# Minibinder design review: the Alkalimonas replication region DNA-binding N-term

The target is the replication region DNA-binding N-term from Alkalimonas.

Target sequence: MNSTTALELLSQEAACLMQEGKTPSLALLRSRLGRRVPPADLLPAFQQWKQLPAEAKQAAVNTKIAKEPVTESQPQTDPIAHRIEQLEAKIAQLEQRLALLESQGTSHVAG

Starting binder: SEYYLINAARNMFLYRMRKHPNEPAYIAAEAWMFAYERTDSKRMLRRVGRMIADLLIKINPNYKDKAEDFMELVEDML

The two are predicted to dock like this:
Amino acid sequence: MNSTTALELLSQEAACLMQEGKTPSLALLRSRLGRRVPPADLLPAFQQWKQLPAEAKQAAVNTKIAKEPVTESQPQTDPIAHRIEQLEAKIAQLEQRLALLESQGTSHVAG
Amino acid sequence: SEYYLINAARNMFLYRMRKHPNEPAYIAAEAWMFAYERTDSKRMLRRVGRMIADLLIKINPNYKDKAEDFMELVEDML
């Protein structure tokens, strides 16, 4: 299942839960979605949903076309830009560590 | 053997993270599901889950929230 479809299904069920007065959780969403969303697709969709602005989460609840979504076009980028630099540095470090672990772990797993 | 499953899940996670570093949540769940499909041991599955969560945080401390959500999924499925 692609990530866009999983996010759409999860957002719809999260909106249903919020209309019922419940806080969407992984357990509730997994129960509602069942086999429609495999666990490997559910987790990133839930994390993407949590990062949505409250207005986008609320728009799924109301299912109406609101005009205000565009007015918040640009939050601050400084924290995001700094995070991207940190991730890039960690990716470089990760690649070195993965290569080391991959050579050791792969040969041990293969036996 | 349970050591086989732990090592296989670890290697799968690390290999996939190298190829797709922008998909940590998917890869974590994928690697854990490999073990989930091959043993009924809740203790082992929880151990594999904690190992993957620790690797997420080691790779990037900012993945702490992602690792917590991942462990929530693990516990819900057990």

All structures and binding outcomes here are computational predictions, and none has been measured.

## The binder's loops and helical faces

The binder with N60F is predicted to underperform the running best, here the starting design. Neither asparagine nor phenylalanine at this loop position holds a steady contact with the target. The binder shifts and its Leu73 gains contact with target Leu43, but the contacts do not explain the loss.

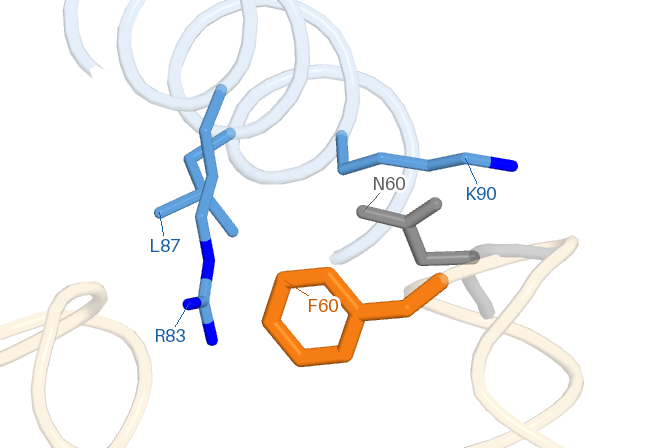
N60F is shown with the old side chain in gray, the new one in orange, and target Arg83, Leu87 and Lys90 in blue. Throughout, dashed lines are the polar contacts of just the one model drawn; the text goes by what most predictions agree on, which may be fewer bonds.

For A29I with D69V, predicted binding to the target is much lower. Binder Ala29, in helix 2, rests on target Ala40, while Asp69, in helix 4, lies against target Phe46 and Gln47 and forms a salt bridge with Lys50. The variant cannot be placed reliably on the target. Valine cannot keep the salt bridge and isoleucine may crowd its site, so either could be responsible.

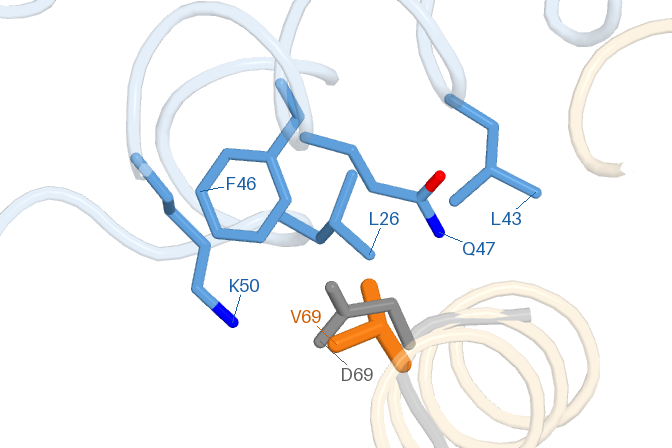
D69V is laid onto the earlier pose beside target Leu26, Leu43, Phe46, Gln47 and Lys50.

It seems from the prediction that the P21Y variant binds the target far less strongly than the running best. Binder Pro21 sits in a loop with no lasting target contact, yet its replacement leaves the binding mode uncertain. Proline restricts the backbone, so it may help set the turn between helices 1 and 2.

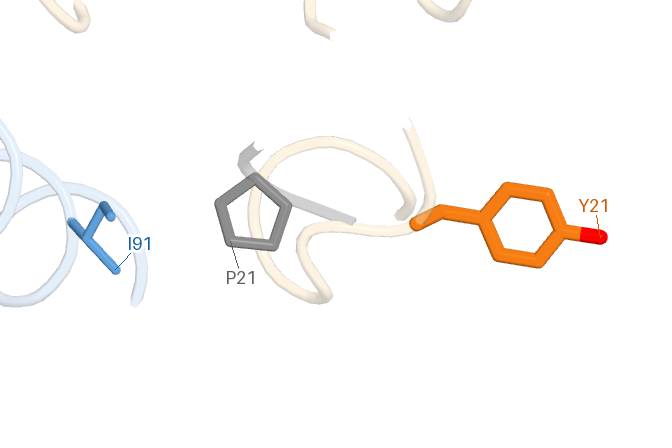
P21Y is laid onto the earlier pose near target Ile91.

The binder with Y15D and E72D is predicted to underperform the running best by a wide margin. Position 15, in helix 1, has no steady target contact before or after. In helix 4, Glu72 leans on target Leu26, which the shorter aspartate only grazes. Lost reach may matter, as may aspartate's poor helix propensity at both positions.

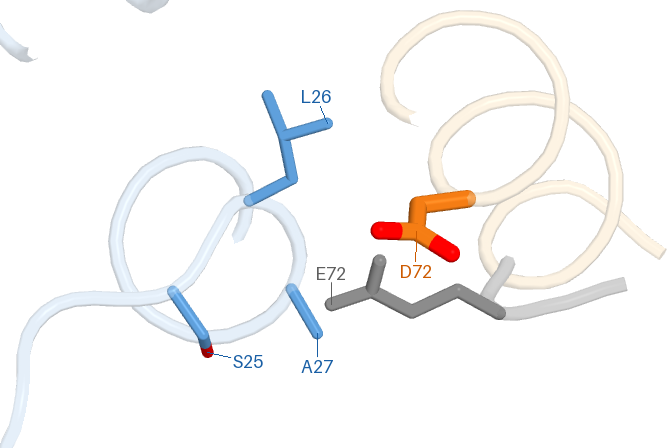
E72D is shown with target Ser25, Leu26 and Ala27.

For M17Y with N62E, computed binding is much lower. In helix 1, Tyr17 reaches target Leu94 where methionine has no regular partner, while loop position 62 stays unengaged. The binder also moves, so the new contact may come at the cost of a better placement.

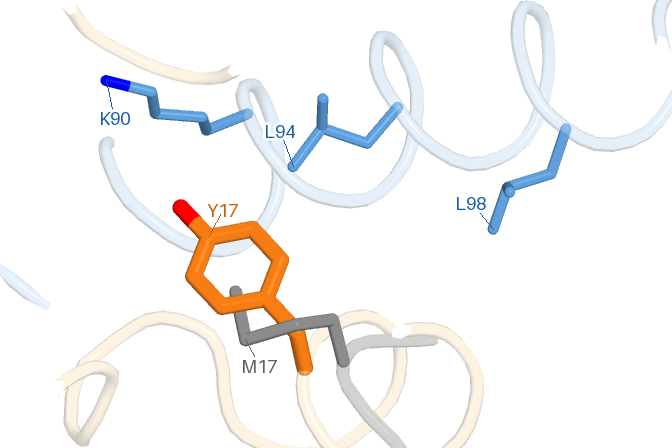
M17Y is shown with target Lys90, Leu94 and Leu98.

## Around target Pro39 to Lys50

The Y26R variant appears in the model to bind the target more strongly than the running best. In helix 2, Tyr26 lies against target Ala40 and Asp41, whereas arginine keeps only Ala40. A positive charge near the acidic Asp41 may help, although no salt bridge appears. Y26R is carried forward.

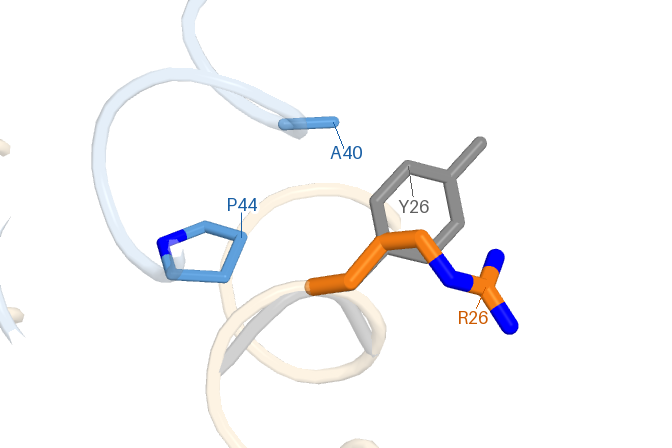
Y26R is shown with target Ala40 and Pro44, the old binder laid onto the new pose.

The binder with N62T and L73Y is expected to fall far short of the running best. Loop position 62 loses a faint contact with target Gln74. In helix 4, Leu73 meets target Leu43; tyrosine keeps this contact, adds Pro39 and hydrogen-bonds to that residue's backbone. Binder Arg26 and Asp76 also gain contacts, but Ala29 leaves target Ala40. The larger ring may disturb the fit of helix 2 despite the added interactions.

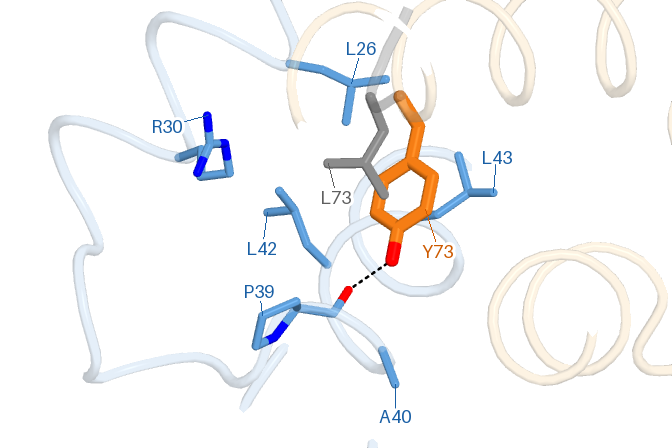
L73Y is shown among target Leu26, Arg30, Pro39, Ala40, Leu42 and Leu43.

For P61E with D69Y, predicted binding is much lower. Binder Pro61 is a loop residue without a steady partner, whereas Asp69 engages target Phe46, Gln47 and Lys50. No dependable complex emerges for the variant. This again follows removal of the charge at position 69, though losing the proline could also loosen the loop.

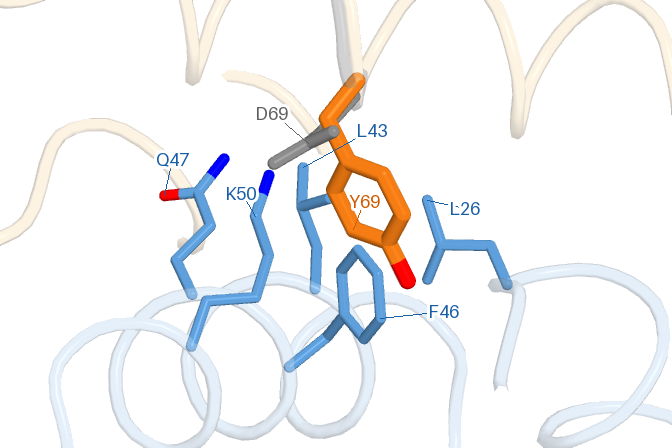
D69Y is laid onto the earlier pose beside target Leu26, Leu43, Phe46, Gln47 and Lys50.

It seems that the variant with P21S and A25P binds less strongly than the running best, as modelled. Binder Pro21 now touches target Gln76 and Ile80, and serine loses both. In helix 2, Pro25 retains alanine's contacts with target Leu43 and Pro44 and adds Gln47. The binder repositions, and its Arg26 and Leu73 gain contacts. A looser loop or a strained helix could outweigh those gains.

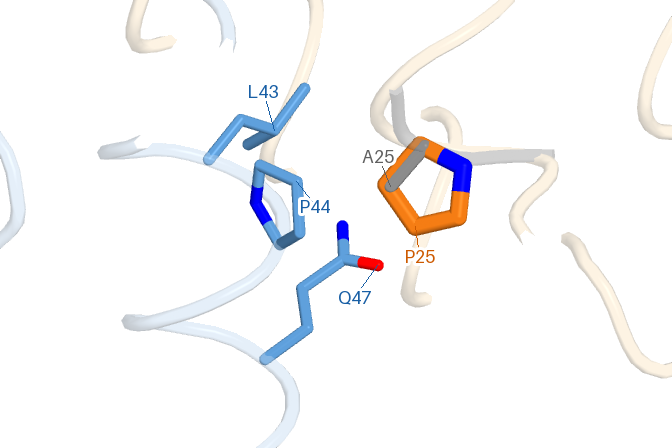
A25P is shown with target Leu43, Pro44 and Gln47, the old binder laid onto the new pose.

The binder with N11R and A29V is predicted to outbind the running best. Position 11, in helix 1, has no steady target contact in either form. Where binder Ala29 meets only target Ala40, valine spans Pro39, Ala40 and Leu43. The binder resettles, and its Asp69 loses contact with target Gln47. Better filling of this nonpolar patch is a plausible cause, but neither replacement is tested alone. Both are carried forward.

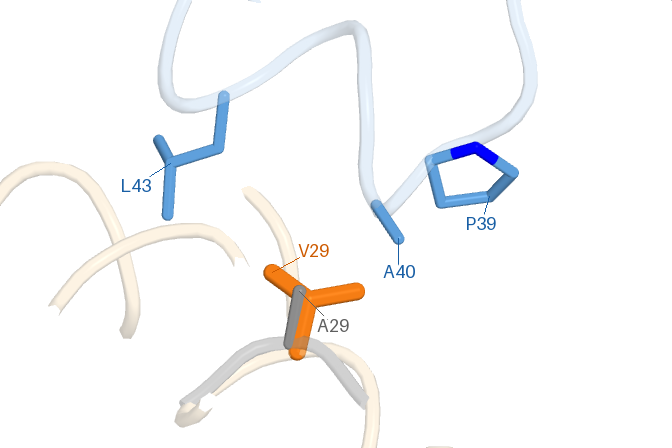
A29V is shown with target Pro39, Ala40 and Leu43, the old binder laid onto the new pose.

## Around target Leu87 and Glu88

For Y3E with R18K, predicted binding is steady. Both lie in helix 1, where position 3 stays unengaged. Lys18 preserves arginine's contact and salt bridge with target Glu88 and also touches Ile84, while binder Ile59 picks up target Ile80. These additions bring no evident benefit, and the running best stands.

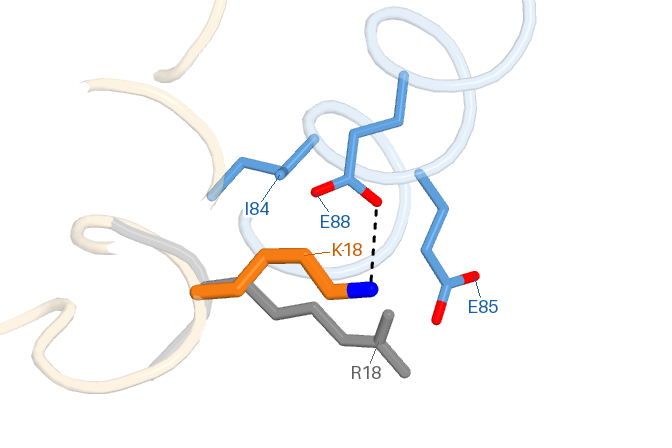
R18K is shown with target Ile84, Glu85 and Glu88, the old binder laid onto the new pose.

The variant with R18K and I59M seems, by prediction, to bind about as strongly as the running best. This time Lys18 does not hold target Glu88, and in helix 3 methionine gives up isoleucine's contact with target Leu87. That suggests these contacts contribute little. Neither replacement is kept.

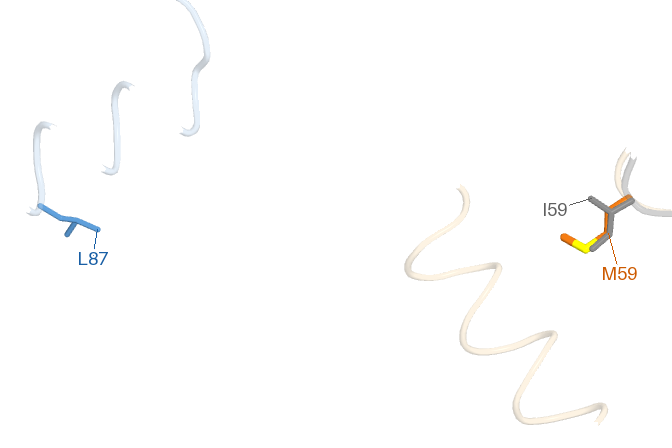
I59M is shown with target Leu87.

## Binder helices 4 and 1

The binder with D69E and F70M is predicted to underperform the running best badly. Glu69 keeps the contact with target Phe46 and the salt bridge with Lys50, and adds a hydrogen bond to Gln47. Met70, also in helix 4, sits on target Leu43 as phenylalanine does. The contacts do not account for the drop; possibly the more flexible side chains fit less precisely.

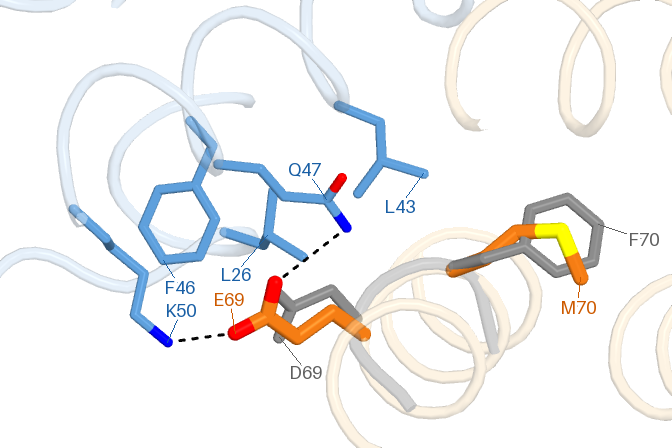
D69E and F70M are shown with target Leu26, Leu43, Phe46, Gln47 and Lys50, the old binder laid onto the new pose.

For N7V, computed binding is about unchanged. Asn7, in helix 1, has no regular partner, while valine meets target Glu95 in a shifted complex. A small nonpolar group probably gains little against a charged side chain, and it is not kept.

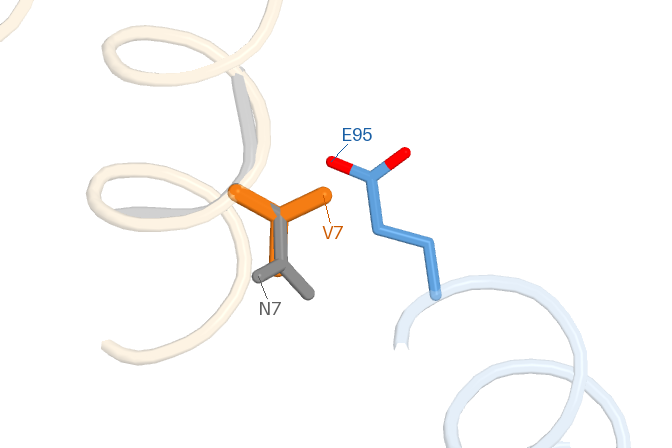
N7V is shown with target Glu95, the old binder laid onto the new pose.

It seems from the model that the L73Y variant binds far less strongly than the running best. Binder Leu73 now only brushes target Leu26, Arg30, Pro39, Leu42 and Leu43, and with tyrosine the binder has no reliable placement. Here the replacement stands alone, so it suffices for the loss. Light contacts around a side chain need not mean room for a larger one.

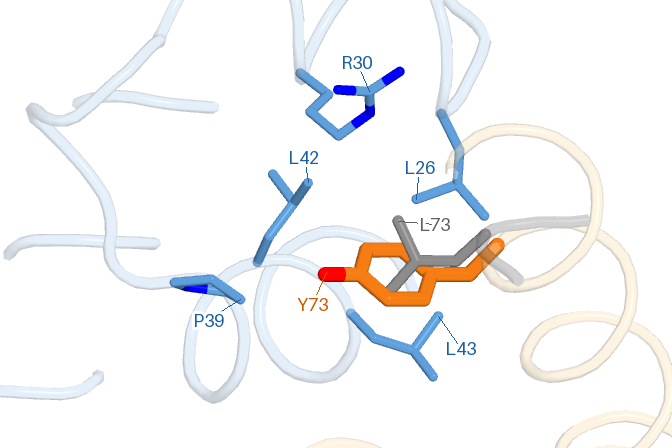
L73Y is shown among target Leu26, Arg30, Pro39, Leu42 and Leu43.

The binder with L73F and D76E is expected to trail far behind the running best. Phe73 presses on target Pro39 and Leu43, which leucine only skims. In the same helix, Glu76 keeps aspartate's contact with target Ala27 but trades the Arg30 salt bridge for a backbone hydrogen bond. Binder Val29 loses target Pro39, Asp69 regains target Gln47, and Arg18 gains a salt bridge with target Glu85 while no longer resting on Glu88. As with the first Tyr73 variant, a ring here coincides with lost contact at position 29, suggesting crowding, though D76E may share the blame.

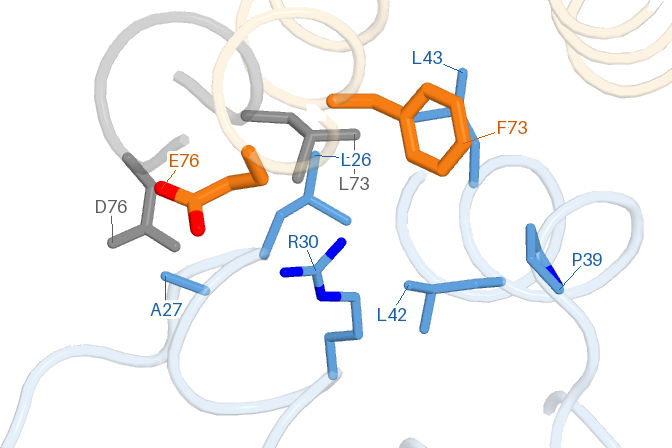
L73F and D76E are shown with target Leu26, Ala27, Arg30, Pro39, Leu42 and Leu43.

For Y15F, predicted binding holds level. In helix 1, Tyr15 grazes target Glu95 and phenylalanine grazes Glu88 instead. The hydroxyl appears dispensable, but the running best keeps tyrosine.

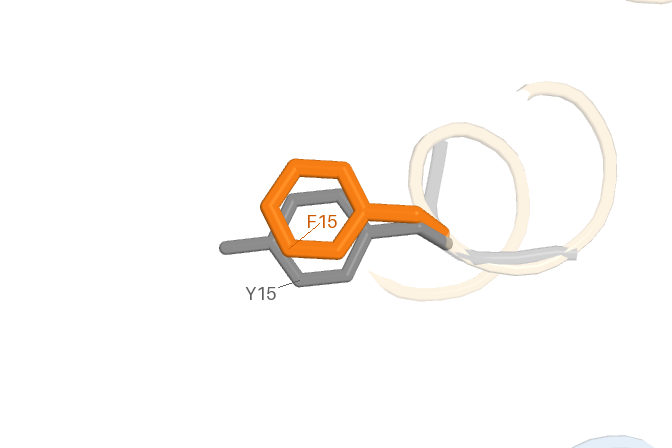
Y15F is shown with the old binder laid onto the new pose and no target residue close enough to draw.

The R18Y variant seems to bind about as strongly as the running best in the prediction. Tyrosine gives up Arg18's contact and salt bridge with target Glu88 and finds no steady substitute. It is not kept, but it strengthens the inference that this charge pair is optional.

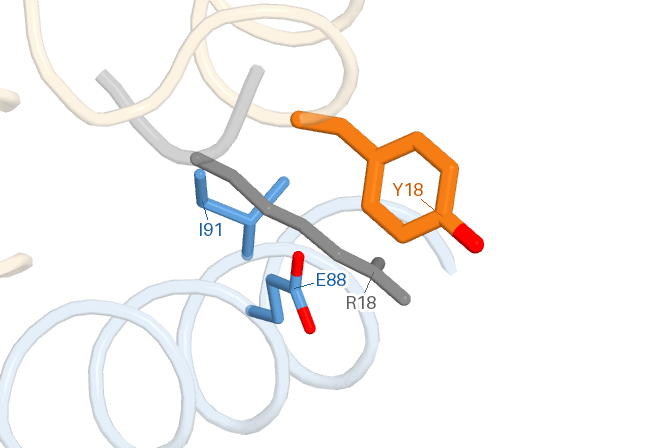
R18Y is shown with target Glu88 and Ile91.

The binder with N7E is predicted to match the running best. Neither side chain holds a target contact, which, together with N7V, suggests a tolerant position. Binder Asn7 stays.

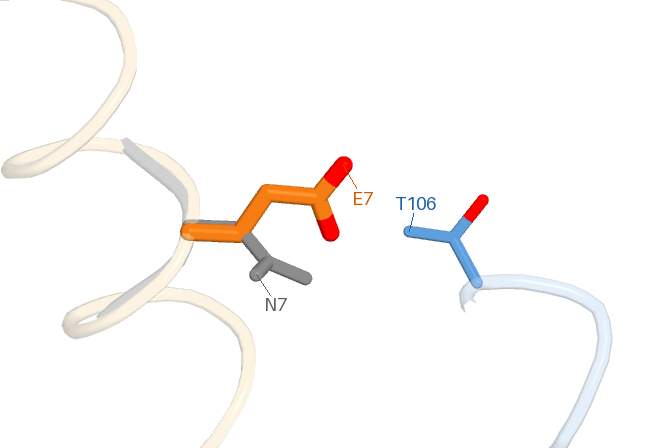
N7E is shown with target Thr106, the old binder laid onto the new pose.

## The whole interface

The overall best design carries N11R, Y26R and A29V. It is predicted to bind far more strongly than the start, with a confidently modelled interface.

Final binder: SEYYLINAARRMFLYRMRKHPNEPARIAVEAWMFAYERTDSKRMLRRVGRMIADLLIKINPNYKDKAEDFMELVEDML

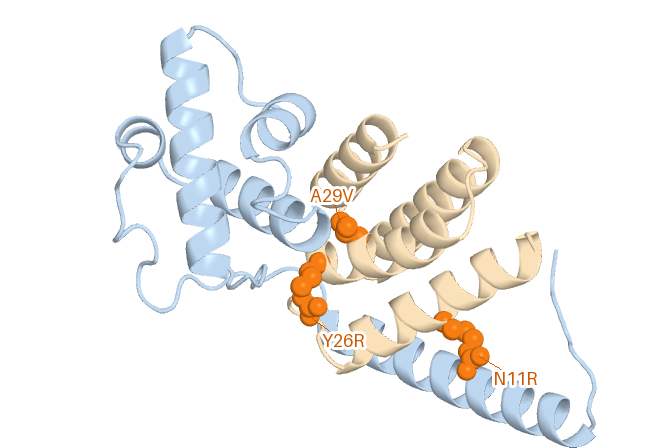
The final complex is shown with the target in pale blue, the binder in pale orange, and side chains that differ from the start as orange spheres.

The predictions favor a binder whose helices 2 and 4 cover target Pro39, Ala40, Leu43 and Pro44 with closely fitting nonpolar side chains: Ala25, Val29, Phe70 and Met77, with leucine at 73. Around these, they favor short acidic side chains, binder Asp69 facing target Lys50 and binder Asp76 facing target Arg30, although both are changed only alongside other replacements. Binder Lys66 adds a backbone hydrogen bond with target Gln47. Arginine is preferred to tyrosine at binder position 26, though it holds no steady contact in the final complex.

Binder Leu14, Arg18 and Ile59 meet target Ile91, Glu88 and Leu87 respectively, but positions 18 and 59 appear forgiving, and 14 is untested. The predictions argue against aromatic rings at binder position 73 and against replacing Pro21. With less certainty, they also argue against shortening Glu72, exchanging Phe70 for methionine, or altering the aspartates at 69 and 76, even when the replacement adds contacts.